Substitutions in a nanobody designed against a NifB/NifX family protein

The target was a NifB/NifX family molybdenum-iron cluster-binding protein from Negativibacillus, possibly a single domain of the full protein. The site was a mostly helical surface, bordered by loop residues, that mixed nonpolar side chains with polar and positively charged ones.

Target sequence: MIIAIPVEQKDPDACVSSTFGRSGYFLLFDSQTNDFHFLESTFATGQSAGIRAAQLMIDNHVGVLITNRCGENAMRLLSAGNIQVYQTIAGSARDNLERCLAGTLSRL

The binder was a nanobody (VHH) of 116 residues, which started from this sequence: QVQLQESGGGLVQPGGSLRLSCAASGDISSFLYVGWYRQSPGKQRELVATIIRGGGTNHVYSVKGRFTISRENAKNAWYLQMNSLKPEDTGVYYCHAISEDDEDSWGQGTQVTVSS

Predicted complex (target, then binder):
Amino acid sequence: MIIAIPVEQKDPDACVSSTFGRSGYFLLFDSQTNDFHFLESTFATGQSAGIRAAQLMIDNHVGVLITNRCGENAMRLLSAGNIQVYQTIAGSARDNLERCLAGTLSRL
Amino acid sequence: QVQLQESGGGLVQPGGSLRLSCAASGDISSFLYVGWYRQSPGKQRELVATIIRGGGTNHVYSVKGRFTISRENAKNAWYLQMNSLKPEDTGVYYCHAISEDDEDSWGQGTQVTVSS
Repeated sequence: MIIAIPVEQKDPDACVSSTFGRSGYFLLFDSQTNDFHFLESTFATGQSAGIRAAQLMIDNHVGVLITNRCGENAMRLLSAGNIQVYQTIAGSARDNLERCLAGTLSRL
Repeated sequence: QVQLQESGGGLVQPGGSLRLSCAASGDISSFLYVGWYRQSPGKQRELVATIIRGGGTNHVYSVKGRFTISRENAKNAWYLQMNSLKPEDTGVYYCHAISEDDEDSWGQGTQVTVSS
């Protein structure tokens, strides 16, 4: 399963971004291999950032997204793409990832 | 903004079938999401089915196995095949689309009435 987290830097210890669509990067973690990599978002400064970021998650086969804010149409698209969305906690992307894997995050 | 127009509604007996069509005034190939909503009397508008640009479909539990959404980009249209209709399916059906520019479009609605 691919777990995505919006981050401000290419670092698993970076803070989770405050907005989904305006994130410069996404951490993509594969829970089967325990590998991760980063996607750079080309839409973060442009128009329609949220819906385009949601499509980017679909195109990258994301199954779980951890974020704290997501627009209504972006949520409709993520749901139509079978992506489960969870609410962030305070802390790093690593902290949120660990909470997600432990099943202790709330649905957004 | 693309204009959407539903057709294919009407009166049908329980167990019957209808096929709804949504015609768009422009190209739909870039739409990230197309779908159908319905509104029953006294209730809020609710999702029925969606199809995303990659072809993935979702149907709400109450219509699974009875309704099928499909999309024809070449005709700028999408459809809802409704089989085994029940009185609970009565309502106004709206087509809906979300563009890659985060603009959503709604049709005006078509009445579906399932009654003896």

Residues are numbered sequentially along each chain, not by an antibody numbering scheme. Every structure and outcome here was computed, and none was measured in a laboratory.

In the starting model, the nanobody used all three of its variable loops. CDR1 lay against target Q55, R76, L77 and A80, CDR2 reached I58, A80 and N82, and CDR3 met S48, I51, R52, N73 and R76. Each variant was made from the baseline, meaning the best design up to that point, and was compared with it. All substitutions were in the binder.

1. D101E lengthened an acidic side chain in CDR3. The aspartate had formed a salt bridge with target R52, and its backbone had hydrogen bonded to target S48. Variant D101E behaved in the prediction as a binder roughly equivalent to the baseline, and it was not kept. Glutamate preserved the backbone bond but lost the salt bridge. That particular charge pair therefore seemed to contribute little, perhaps because water competes well for charged groups at a protein surface.

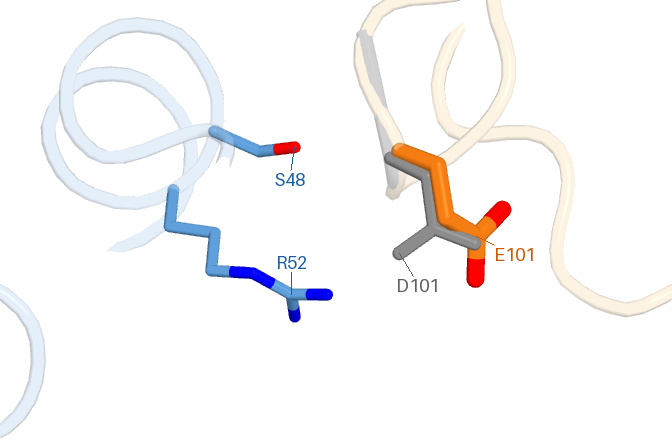
D101E beside target S48 and R52, with the old side chain in gray, the new one in orange and the target's residues in blue. The close-ups each come from a single predicted structure, whose polar contacts are dashed; only those that persist from model to model count as bonds in the text.

2. D102Y put an aromatic ring at the next CDR3 position, where aspartate had rested against target I51 and hydrogen bonded to N73. D102Y was predicted to be about neutral for binding, so the baseline stood. Tyrosine gave up the bond to N73, lay against target S48, I51 and R52, and made a backbone hydrogen bond to S48.

The rest of the interface shifted too. Binder Y37, in the framework, met target R76, while binder H96 and I98 lost touch with it. Binder I52 reached target G81, and binder N58 traded its bond to N82 for one to the backbone of S79. These gains and losses may have roughly cancelled.

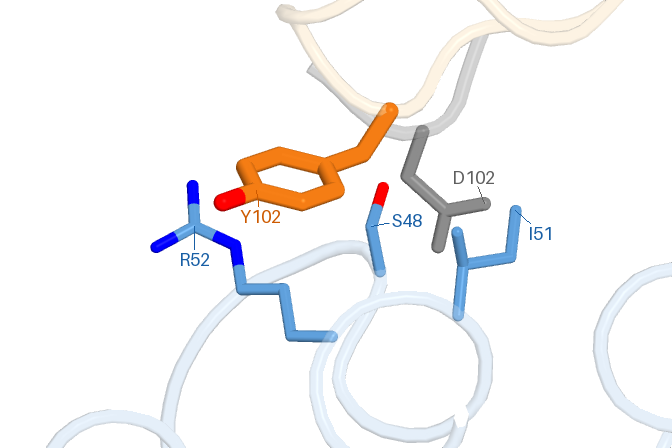
D102Y with target S48, I51 and R52, the old binder superimposed on the new pose.

3. G56L added a side chain in CDR2, at a glycine that had made no consistent contact with the target. In this binder, G56L boosted predicted binding, and the variant became the baseline. Leucine settled against target G81 and N82, and binder I52 picked up a contact with target L77. Because G81 has no side chain, a nonpolar group can approach its backbone closely, and leucine probably covered surface that had been left open. Replacing a flexible glycine may also have steadied the loop.

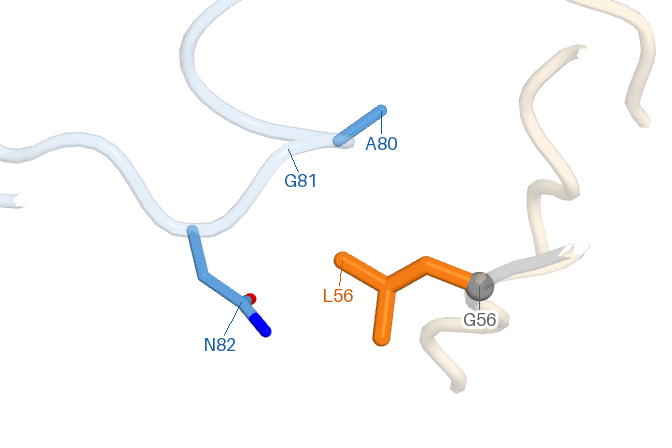
G56L shown with target A80, G81 and N82.

4. Y33N replaced a CDR1 tyrosine with a small amide. The tyrosine had lain against target R76, L77 and A80. Variant Y33N was modelled as a severely compromised binder and was discarded. No reliable binding arrangement emerged, so there were no new contacts to interpret. A tyrosine ring offers a broad face to nonpolar side chains and to the hydrocarbon stem of an arginine, and asparagine was probably too short and polar to reproduce that fit.

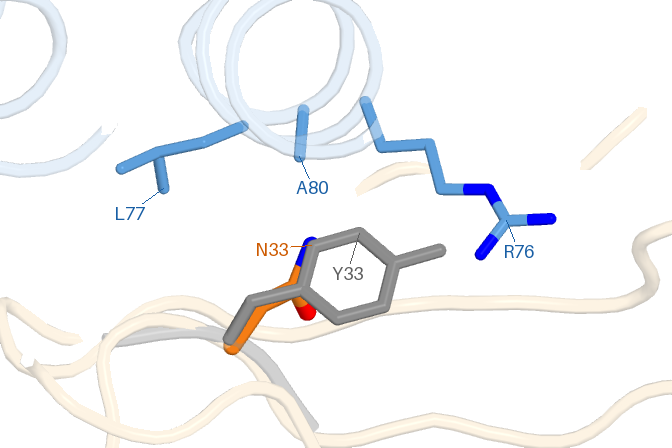
Y33N near target R76, L77 and A80, with the variant overlaid on the earlier design's pose.

5. Y33G removed the same side chain altogether, taking away the ring that had met target R76, L77 and A80. Y33G was computed to be strongly unfavorable for binding, and tyrosine stayed. Again the binder could not be placed with confidence. Glycine brought in no polar side chain, which suggested that losing the ring's fit was damaging in itself.

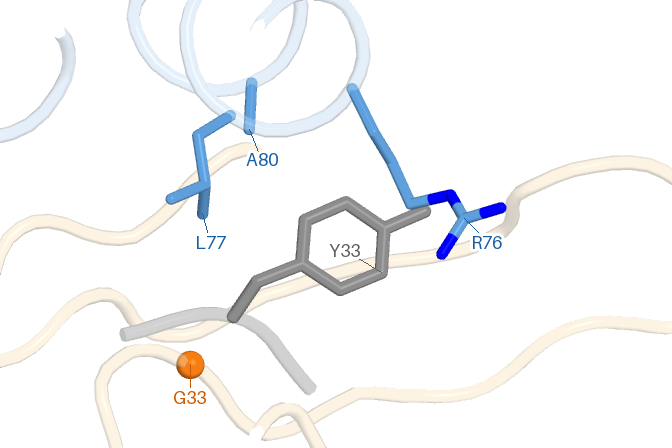
Y33G shown with target R76, L77 and A80.

6. L56E exchanged the CDR2 leucine, which had rested on target G81 and N82, for an acidic residue. In this binder, L56E reduced predicted binding, and it was not carried forward. Glutamate formed a hydrogen bond to N82 but no longer lay against G81. A carboxylate is costly to draw out of water, and the new bond apparently did not make up for giving up a nonpolar side chain.

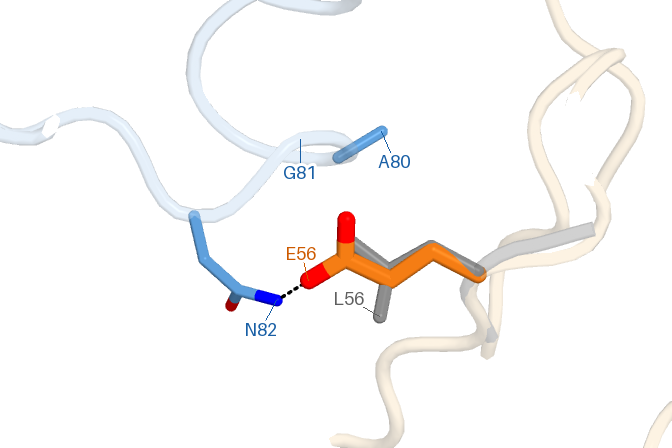
L56E shown with target A80, G81 and N82.

7. L56V put a shorter nonpolar residue in place of the leucine that contacted target G81 and N82. Variant L56V was predicted to behave much like the baseline, which kept its leucine. Valine only grazed target A80 and N82. Leucine's closer packing was thus not essential. Read alongside glycine and glutamate, this suggested that having a nonpolar side chain mattered more than its exact reach.

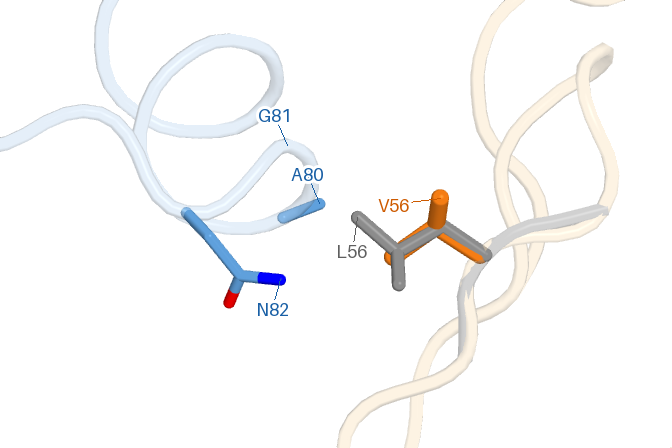
L56V shown with target A80, G81 and N82.

8. D104W introduced a large aromatic residue in CDR3. In the baseline, the aspartate had hydrogen bonded to target N73 and formed a salt bridge with R76. D104W was predicted to be highly unfavorable for binding and was dropped. Tryptophan leaned against N73 but made neither polar interaction, and over in CDR2, binder I52 lost its contact with target L77. The bulky ring may have suited this polar spot poorly and nudged the binder out of place. This variant alone could not separate the effects of size, charge and hydrogen bonding.

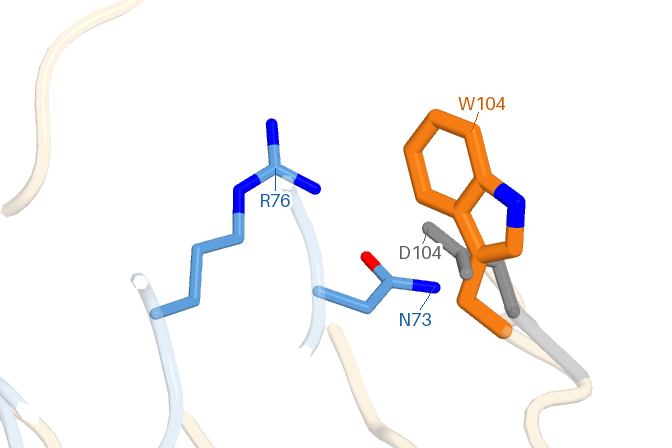
D104W shown with target N73 and R76.

9. Y33K placed a long, positively charged side chain where tyrosine had contacted target R76, L77 and A80. In this binder, Y33K sharply reduced predicted binding, and the baseline was unchanged. The modelling did not settle on a trustworthy complex. Lysine has reach, but its flexible chain probably could not stand in for a flat ring, and its charge may have been unwelcome near R76.

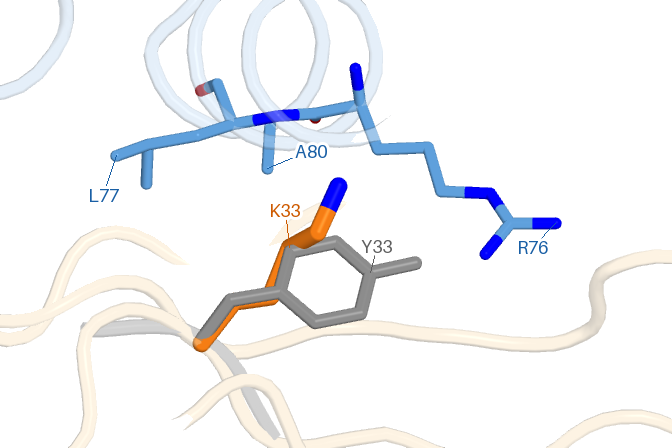
Y33K near target R76, L77 and A80, with the variant overlaid on the earlier design's pose.

10. Y33W kept position 33 aromatic but enlarged the ring that had lain on target R76, L77 and A80. Variant Y33W behaved computationally as a badly compromised binder, so it was set aside. Tryptophan retained only the contact with L77, and binder H96 also lost its contact with R76. Being aromatic was evidently not enough. The position seemed to depend on tyrosine's particular size and shape, and perhaps on its hydroxyl group.

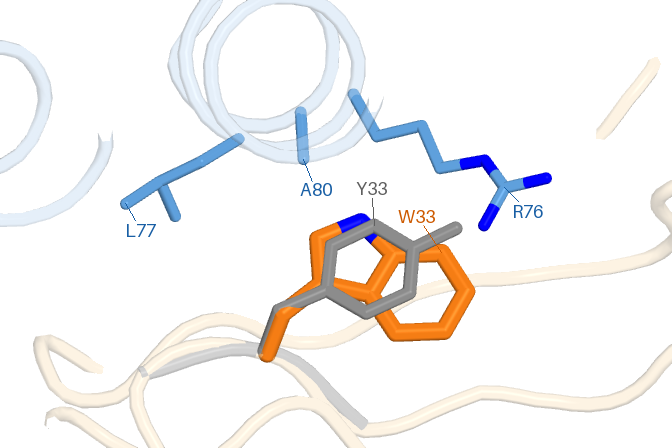
Y33W shown with target R76, L77 and A80.

11. R53L replaced a CDR2 arginine that had only brushed target Q55. R53L was modelled as strongly unfavorable for binding, and arginine was retained. Leucine brushed Q55 just as lightly, while binder L56 lost its contact with target N82. These small differences did not explain so large a drop. The arginine may have supported the loop's shape, a reminder that a residue with little direct contact is not necessarily free to change.

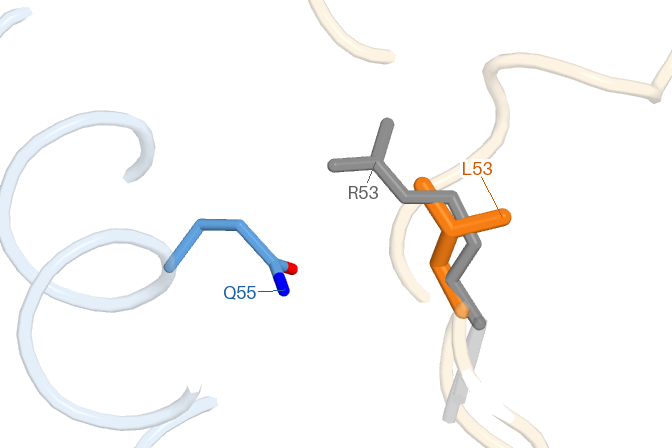
R53L shown with target Q55.

12. D102L put an aliphatic side chain in CDR3, where the baseline's aspartate had touched target S48 and I51 and hydrogen bonded to N73. In this binder, D102L greatly reduced predicted binding and was not adopted. No dependable bound structure was obtained. Losing the charge or the N73 bond could not be the whole explanation, since tyrosine had been tolerated without either. Tyrosine may have compensated through its other contacts in a way that leucine could not.

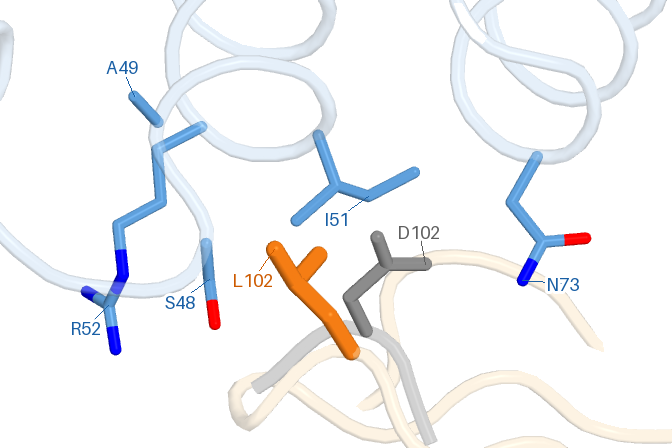
D102L near target S48, A49, I51, R52 and N73, with the variant overlaid on the earlier design's pose.

13. I98Q made a nonpolar CDR3 residue polar. The isoleucine had nestled against target I51, N73 and R76. Variant I98Q was predicted to be a much poorer binder, and the baseline stood. Its position on the target was left uncertain. Isoleucine had probably supplied a compact, water-excluding contact with I51 and the carbon atoms of the nearby polar residues, whereas glutamine would have needed hydrogen bond partners to be buried comfortably.

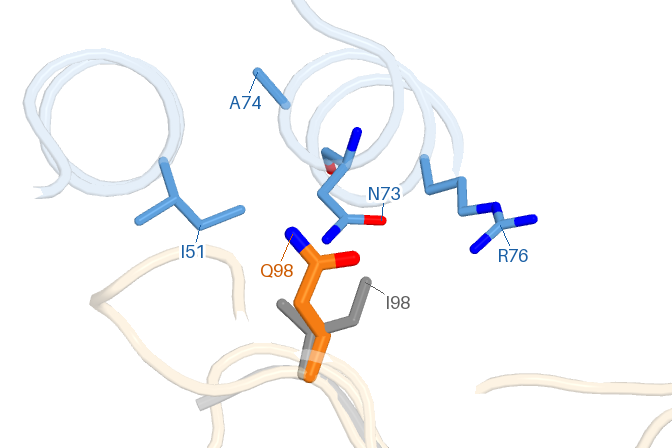
I98Q near target I51, N73, A74 and R76, with the variant overlaid on the earlier design's pose.

14. I52Y enlarged a CDR2 residue that had sat against target I58, L77 and A80. I52Y was computed to be very unfavorable for binding and was discarded. The prediction gave no convincing placement of the binder. Those target residues formed a nonpolar patch well matched to an aliphatic side chain, and a longer, rigid ring with a polar tip probably did not fit there.

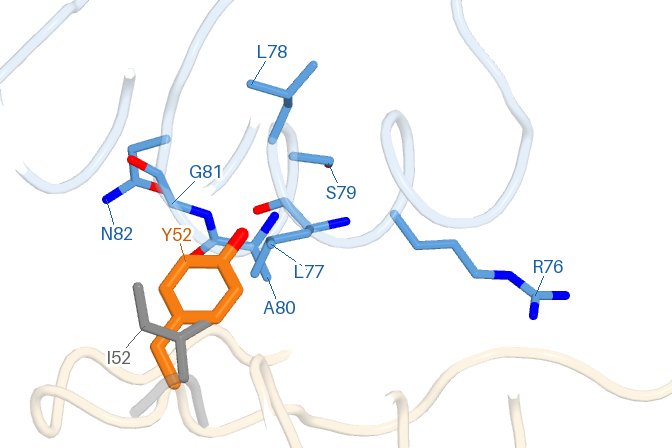
I52Y beside the target stretch from R76 to N82, with the variant overlaid on the earlier design's pose.

15. Y33T put a small, branched residue bearing a hydroxyl in place of the tyrosine that met target R76, L77 and A80. In this binder, Y33T lowered predicted binding steeply, and tyrosine remained. The variant yielded no credible model of the complex. Threonine holds its hydroxyl close to the backbone and lacks a broad face, so it presumably could not cover the same surface.

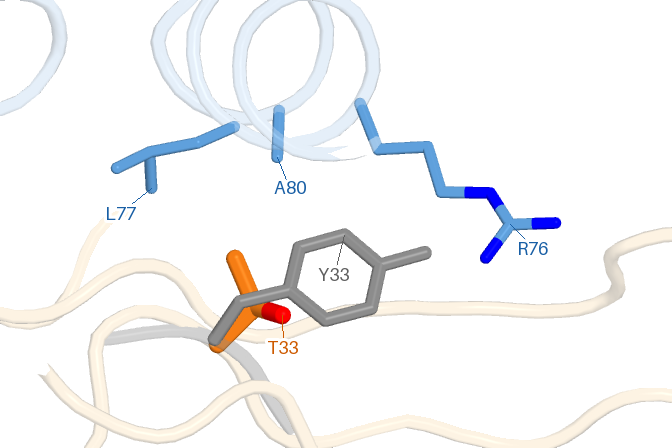
Y33T near target R76, L77 and A80, with the variant overlaid on the earlier design's pose.

16. D104N removed a CDR3 charge while keeping nearly the same shape. The aspartate had hydrogen bonded to target N73 and paired with R76. Variant D104N behaved in the prediction as an improved binder and became the baseline. Asparagine kept the bond to N73 and gave up the salt bridge, so losing that bridge was unlikely to have been tryptophan's main problem. The contacts alone did not explain the gain. A neutral amide may have been easier to bury, or may have eased repulsion in a loop that also carried E100, D101, D102 and E103.

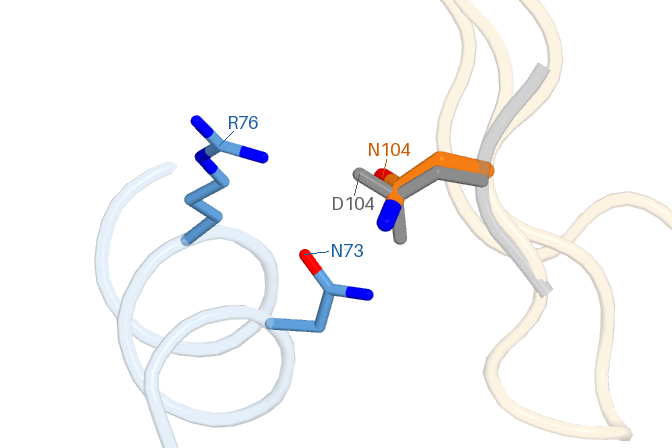
D104N shown with target N73 and R76.

The best design overall was G56L/D104N. It was predicted to bind far better than the starting nanobody, and its interface was modelled with confidence.

Final sequence: QVQLQESGGGLVQPGGSLRLSCAASGDISSFLYVGWYRQSPGKQRELVATIIRGGLTNHVYSVKGRFTISRENAKNAWYLQMNSLKPEDTGVYYCHAISEDDENSWGQGTQVTVSS

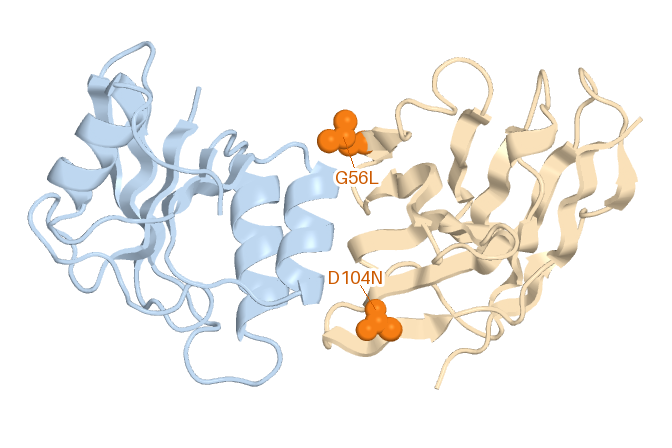
The whole final complex, with the target in pale blue, the binder in pale orange and the side chains that differ from the start as orange spheres.

Taken together, the predictions favored closely fitted side chains over the target's helices. Binder position 33 needed tyrosine against target R76, L77 and A80, since smaller, charged and larger replacements all fared much worse. Isoleucine was favored over tyrosine at binder position 52, facing target I58, L77 and A80, and over glutamine at position 98, facing I51, N73 and R76. Beside target G81 and N82, position 56 did best with a nonpolar leucine or valine. Binder L32, N58, H96 and E100 also contacted the target, but their preferences went untested.

At the polar part of the site, the predictions favored a small, neutral hydrogen bond partner for target N73 at binder position 104. Position 101 accepted either acidic residue and position 102 accepted aspartate or tyrosine, while the salt bridges to target R52 and R76 each appeared dispensable. The predictions argued against extra bulk at binder positions 33, 52 and 104, an acid at 56, a polar amide at 98, and leucine in place of R53 or D102.